The target is a calcium-binding protein from Cyanophyceae.

Target sequence: MGGEGNDTFDGKDTKTPLILYGDAGDDVLTGGKYHDTLKGGDGKDWLTGGGGADKFVYDNPFQGIDTITDFVAGKDTIVVSAAGFRGGLLANTVLAASQFALGSSAGDAGDRFIYNNTTGELYWDVDGTGAIGQVKLANLSGKPAVNYTDIYVGA

Starting minibinder: AGDEIPLSYYDRRLKRLYEVRIPRSELGPISTELLDIAESLRRRPPAERRRYFEEAVRRLLAARAAA

The two are predicted to dock like this:
């Protein structure tokens, strides 16, 4: 049973950059036309950045599967925690190109984020082609042309 | 001084916006730390959350200016 603690915030008409945190529950969070920062938290969240260059923040790969409705490659950013994701990510930099793969699964042992550009599905894989299976992180509606430069690794 | 902008945090549990003014140049660099501050507010009495948010943001900016 879902539903408890689920909230909706529509920031479309707000006049400032927004910081939106959903915490637990299945939330619907919508930013405005400025540079917004959205963290769905735990649960299956529906996230819309709106205009501006927006950040979608993940603490770890196990926070449920979110839908990002309007991600714009080259403008918006997915921010992940090196400490929370692990897998040999280097903190405080853009994701290494060698750690990103297009397709349905990792192509080599160094891959960490896998994006299927025919479905819009983003995955995390802690060991690439190793024995540990990948975990779905998000659905990106509209199947934007995401690459490694759209992912920033924070602390 | 300089170019400051308003920034808003939405507290979904209280359905309340908290607004602070920050230098425009800080909007990107501190956005994830602002999420950490926002998360910590849940441990504060509702009536005090606005003040705690504003004070925490002020301390963060001061620490960055000193570094």
């Amino acid at each position: 049973m879902g539903g408890e603690g689920n909230d909706t915030f529509d920031g479309k008409d707000t006049k400032t950059p927004l910081i939106l945190y959903g915490d637990a529950g299945d939330d619907v969070l919508t930013g405005g036309k400025y540079h917004d920062t959205l963290k769905g938290g735990d649960g299956k969240d529906w996230l819309t950045g709106g205009g501006g260059a927006d950040k979608f923040v993940y603490d770890n790969p196990f926070q449920g599967i979110d839908t990002i409705t309007d991600f714009v490659a080259g403008k918006d950013t997915i921010v992940v925690s090196a400490a929370g994701f692990r897998g040999g990510l280097l903190a405080n930099t853009v994701l290494a190109a060698s750690q990103f793969a297009l397709g349905s699964s990792a192509g080599d042992a160094g891959d960490r984020f896998i994006y299927n550009n025919t479905t819009g599905e983003l995955y995390w894989d802690v060991d690439g082609t190793g024995a540990i299976g990948q975990v779905k992180l998000a659905n990106l509606s509209g199947k934007p042309a995401v690459n490694y430069t759209d992912i920033y690794v924070g602390a | 001084a300089g170019d400051e902008i308003p920034l808003s945090y939405y507290d979904r549990r209280l359905k309340r916006l908290y607004e602070v003014r920050i230098p425009r140049s800080e909007l990107g660099p501190i956005s994830t730390e602002l999420l950490d501050i926002a998360e910590s507010l849940r441990r504060r009495p509702p009536a005090e959350r606005r003040r705690y948010f504003e004070e925490a943001v002020r301390r963060l900016l001061a620490a960055r200016a000193a570094a």

All structures and effects on binding described here are predicted by a model, not measured in a laboratory.

## Trial 1: L34M

The starting design is the first reference. Its Leu34, in helix 2, rests against target Ile19. With L34M, it ranks about the same, so the reference stays. Methionine also reaches Ile19, suggesting that either hydrophobic side chain can cover it.

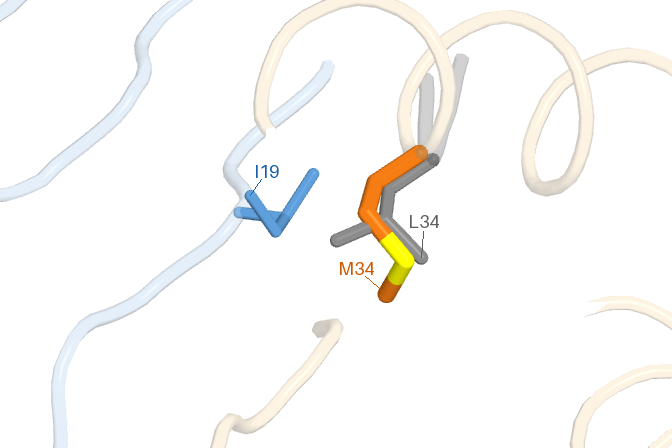
L34M beside target Ile19, with the old side chain gray, the new one orange and the target blue. Throughout, dashed lines are the polar contacts of just the one model drawn; the text follows the consensus of the predictions, so the two can differ.

## Trial 2: R42Q

R42Q replaces a helix 2 arginine that forms a salt bridge with Asp23, in a target loop. The ranking hardly moves. Glutamine makes no lasting target contact, so this salt bridge appears dispensable.

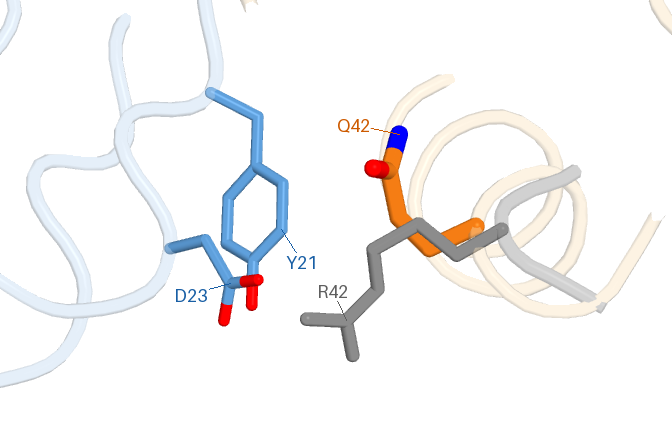
R42Q near target Tyr21 and Asp23.

## Trial 3: S8Y/R42A

Binder Ser8, in strand 1, hydrogen-bonds to target Thr16 and pairs its backbone with Pro17 and Ile19. S8Y/R42A enlarges it and trims away the arginine that bridges to target Asp23. The variant ranks far lower. The model cannot place it reliably, leaving no contacts to interpret, and this trial alone cannot separate the edits.

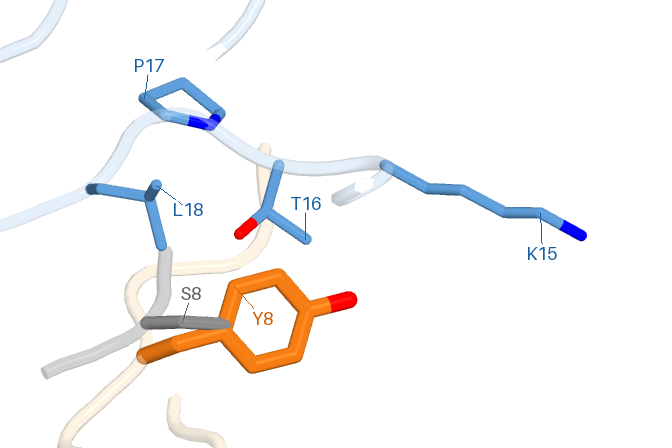
S8Y laid onto the reference pose, with target Lys15, Thr16, Pro17 and Leu18.

## Trial 4: L7V

L7V shortens a strand 1 side chain lying against target Pro17 and Ile19. The design ranks higher and becomes the reference. Valine touches the same residues, so contacts do not explain the gain. Its beta-branched shape favors strands and may steady the segment that pairs with the target.

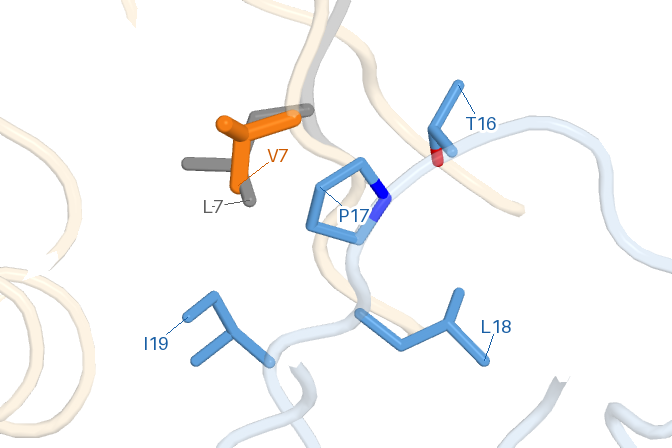
L7V alongside target Thr16 through Ile19.

## Trial 5: S8Y

S8Y alone replaces the serine that hydrogen-bonds to target Thr16, Pro17 and Ile19. The result is far inferior by the score, with no dependable binding pose. Tyrosine is thus enough to cause a large loss, perhaps because its ring fits poorly beside the paired strands.

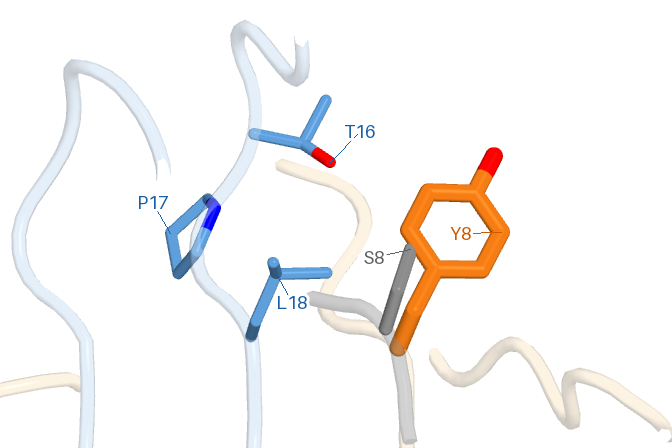
S8Y with target Thr16, Pro17 and Leu18.

## Trial 6: L34T

L34T puts threonine where the binder's leucine meets target Ile19. This ranks worse. The contact survives, and binder Ser8 gains a backbone hydrogen bond to target Thr16. The likely cost is that threonine is smaller, more polar and less suited to a helix than leucine or methionine.

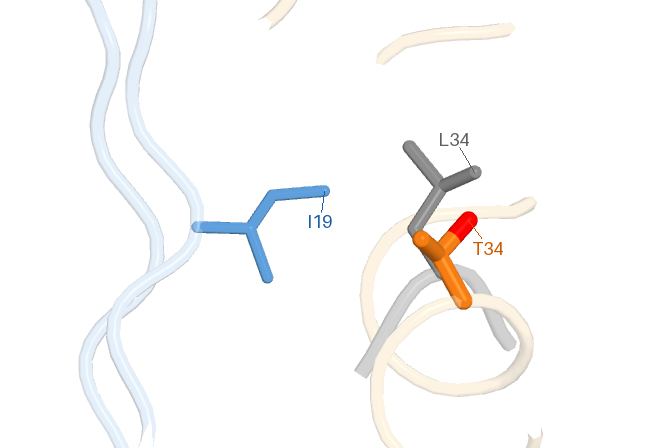
L34T next to target Ile19.

## Trial 7: P6G

Binder Pro6, in strand 1, leans on target Thr16, and P6G removes its ring. The variant ranks level with the reference. Glycine only grazes target Thr16 and Pro17, while binder Glu39 gains contact with target Lys39. The proline's packing seems to contribute little.

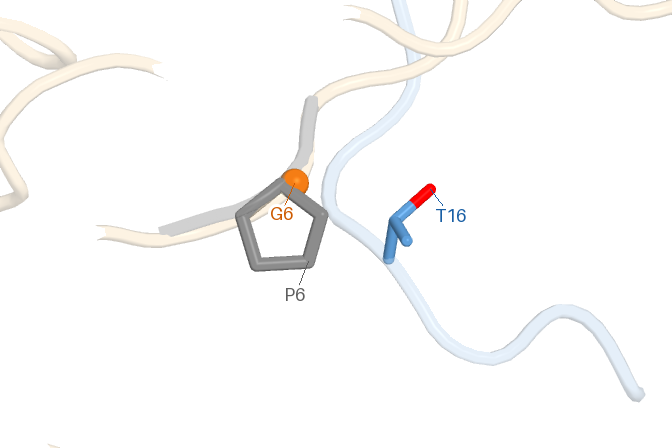
P6G near target Thr16.

## Trial 8: P6S

P6S swaps the same proline, beside target Thr16, for a small polar residue. The rank is essentially unchanged. Serine makes only glancing contact with target Thr16 and Pro17, and its hydroxyl apparently adds nothing useful.

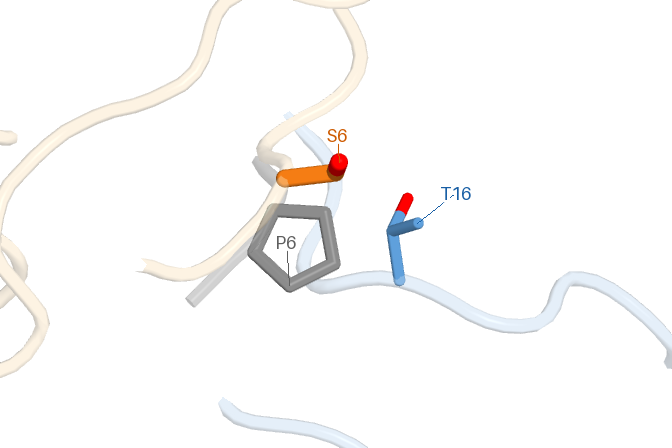
P6S beside target Thr16.

## Trial 9: L17Y/L27S

L17Y/L27S changes two binder leucines. Leu17, in strand 2, brushes target Phe9, Thr14 and Leu18, while Leu27, in helix 1, sits against target Pro17 and His35. Together the edits rank lower.

Tyr17 now meets target Phe9, and Ser27 hydrogen-bonds to target His35. Binder Ser31 adds a hydrogen bond to target Thr37, and binder Glu39 touches target Lys39. These gains may not repay the lost hydrophobic cover on Pro17, though either edit could be responsible.

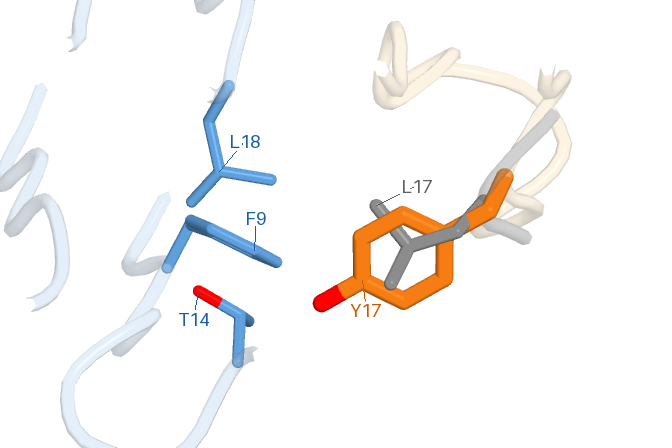
L17Y among target Phe9, Thr14 and Leu18.

## Trial 10: P6L

P6L substitutes a larger hydrophobic residue for the proline touching target Thr16. Neither design outranks the other appreciably. Leucine skims target Thr16 and Pro17, and binder Ile5 gains contact with Pro17. With glycine, serine and leucine all tolerated, position 6 looks permissive.

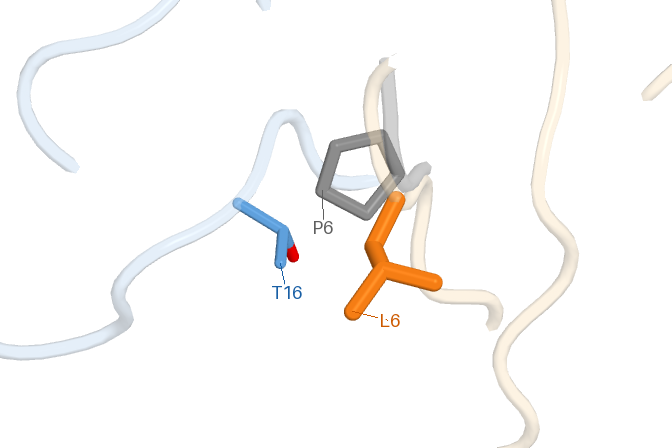
P6L with target Thr16.

## Trial 11: L27I

L27I moves the branch point of the side chain that contacts target Pro17 and His35. The variant is inferior by the score. Isoleucine holds no consistent contact with the target, which suggests that this site needs leucine's shape as well as its hydrophobicity.

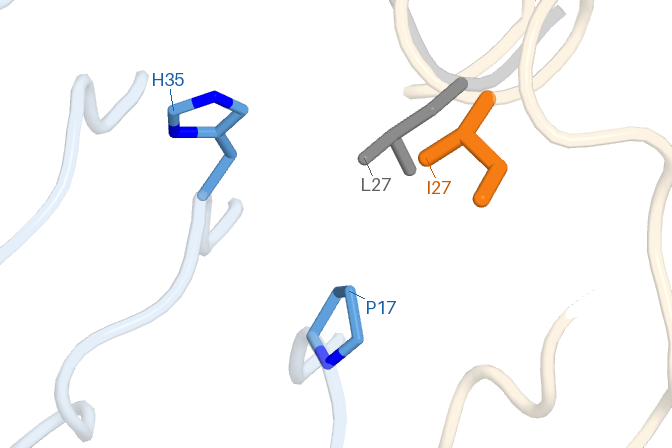
L27I near target Pro17 and His35.

## Trial 12: R42L

In the reference, binder Arg42 lies against target Tyr21 and forms a salt bridge with Asp23. R42L ranks better and joins L7V in the new reference. Leucine touches both residues without the charge pairing. Since glutamine brought no gain, the benefit probably comes from nonpolar contact with the tyrosine ring rather than from removing the charge.

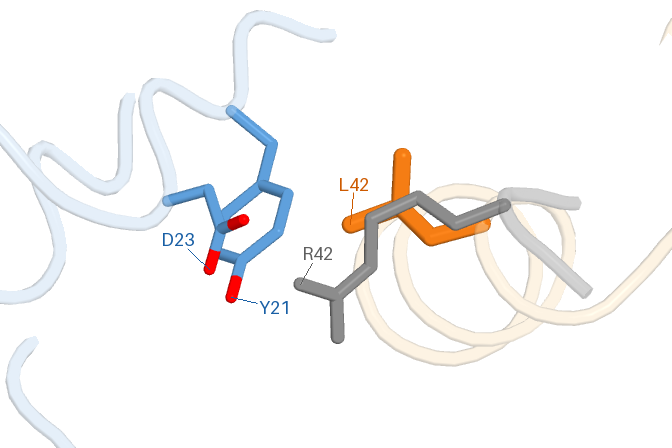
R42L beside target Tyr21 and Asp23.

## Trial 13: Y9V/R12H

Binder Tyr9, in strand 1, scarcely reaches target Ile19. Binder Arg12, in a loop, forms salt bridges with target Asp7 and Asp23 and hydrogen-bonds to the backbones of Gly5 and Gly22. Y9V/R12H is far superior by the score, and both edits carry forward.

Val9 settles against target Ile19, while His12 hydrogen-bonds to target Asp7 and touches Asp23. Binder Tyr10 gains contact with target Leu20, whereas binder Leu27 and Leu42 lose target His35 and Asp23, respectively. Valine may improve the strand's fit, and compact histidine may suit the loop, but their contributions are not separated.

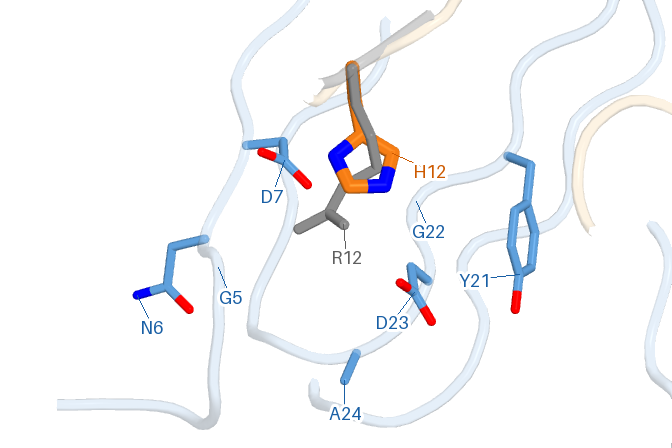
R12H with nearby target residues including Gly5, Asp7, Gly22 and Asp23.

## Trial 14: L17Y/E19D

L17Y/E19D alters binder strand 2, where Leu17 now rests on target Phe9 and Glu19 grazes target Thr16. The pair ranks far worse. Tyr17 contacts target Phe9 and Leu18, Asp19 finds no stable partner, and binder Tyr10 loses target Leu20. The bulkier ring may disturb neighboring packing, but L17Y has not been tested alone.

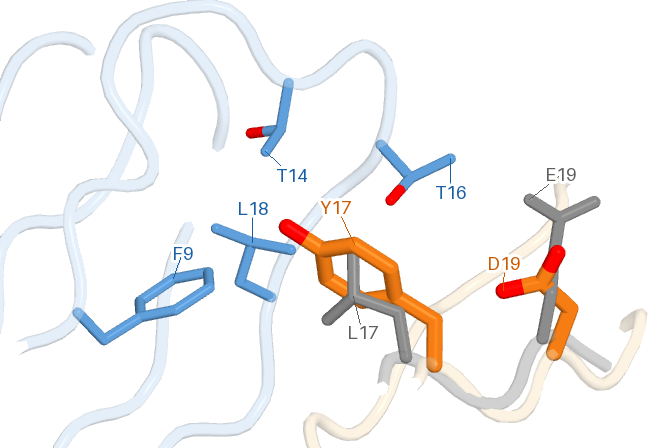
L17Y/E19D with target Phe9, Thr14, Thr16 and Leu18.

## Trial 15: L35V

Binder Leu35, in helix 2, spans Ile19, Tyr21, Thr37, Lys39 and Val57 on the target's strands. L35V ranks about equally, and the reference keeps leucine. Valine gives up Tyr21 and Val57, so the remaining contacts may be the ones that matter.

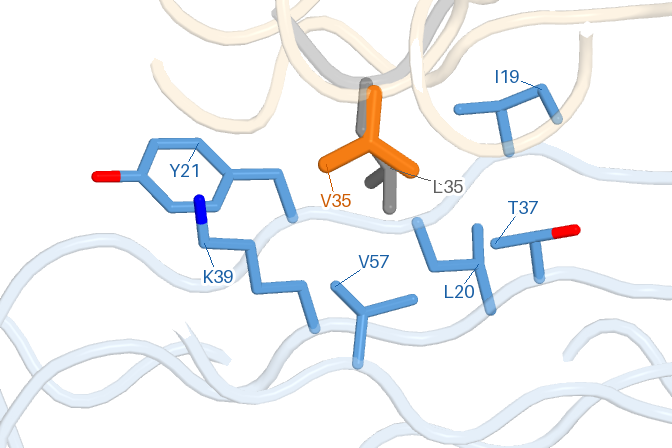
L35V with target Ile19, Leu20, Tyr21, Thr37, Lys39 and Val57.

## Trial 16: S8Y/H12R

S8Y/H12R replaces the serine hydrogen-bonded to target Thr16 and the histidine hydrogen-bonded to target Asp7. The design ranks far lower.

Tyr8 keeps the backbone pairing and touches target Thr16 and Leu18, but loses the Thr16 hydrogen bond. Arg12 forms salt bridges with target Asp7 and Asp27. Elsewhere, binder Tyr10 gains a hydrogen bond to target Asp7, and binder Glu39 loses one to target Tyr21. S8Y is the likelier cause, given trial 5, although H12R may contribute.

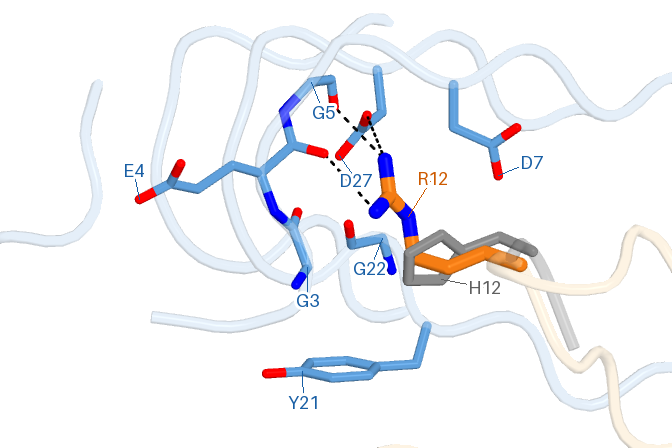
H12R amid target residues including Gly5, Asp7, Gly22 and Asp27.

## Trial 17: L34M

L34M is applied to the current reference, whose leucine still meets target Ile19. The two rank similarly, and the edit is not kept. Methionine preserves that contact, and binder Leu27 regains target His35. The side chains again seem interchangeable.

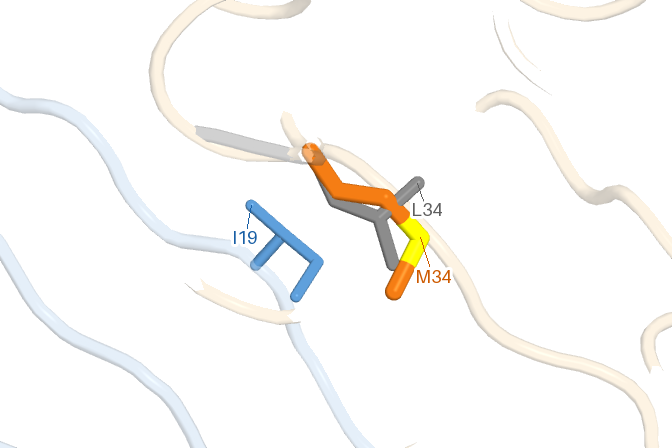
L34M against target Ile19.

## Trial 18: S8N/R13K

S8N/R13K changes the serine bonded to target Thr16 and a binder loop arginine that forms a salt bridge with target Asp23. The ranking holds steady, and the reference stands.

Asn8 retains the Thr16 hydrogen bond and the backbone pairing, suggesting that another small polar residue can serve. Lys13 hardly reaches Asp23, but binder Lys15 forms a salt bridge with target Asp7, which may compensate.

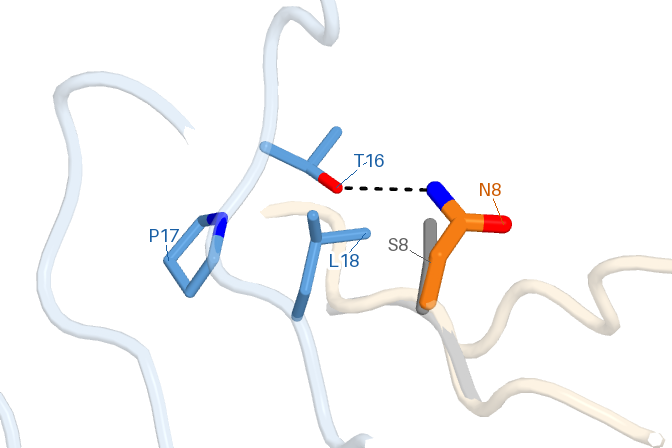
S8N beside target Thr16, Pro17 and Leu18.

## What the predictions favor

The best design comes from trial 13, carries L7V/Y9V/R12H/R42L and ranks far higher than the start, with a confidently predicted interface.

Final sequence: AGDEIPVSVYDHRLKRLYEVRIPRSELGPISTELLDIAESLLRRPPAERRRYFEEAVRRLLAARAAA

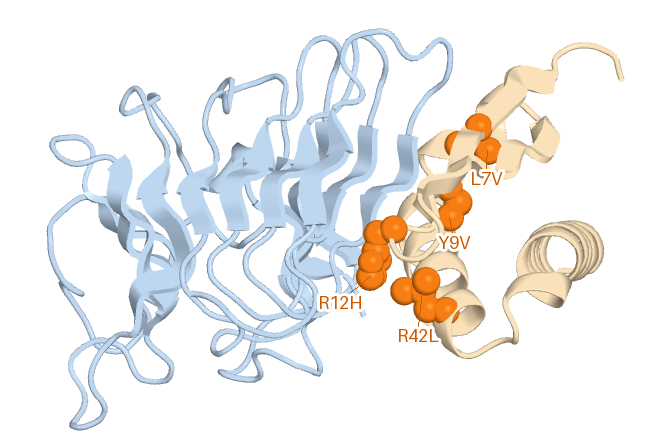
The final complex, with the target pale blue, the binder pale orange and the changed side chains as orange spheres.

The predictions favor a binder strand that pairs with the backbone of target Pro17 and Ile19 through positions 8 and 10. Valine suits position 7, a small hydrogen-bonding residue suits position 8, and position 6 is tolerant. Binder Val9 and His12, facing target Ile19 and Asp7, are favored as a pair.

On the binder's helices, the model prefers hydrophobic side chains: leucine at 27 against target Pro17, leucine or methionine at 34 and leucine or valine at 35 over target Ile19, and leucine at 42 against target Tyr21.

The predictions argue against tyrosine at 8, isoleucine at 27, threonine at 34, and both combinations containing L17Y. Overall, side-chain fit appears to matter more to predicted binding than keeping every salt bridge to the target's aspartates.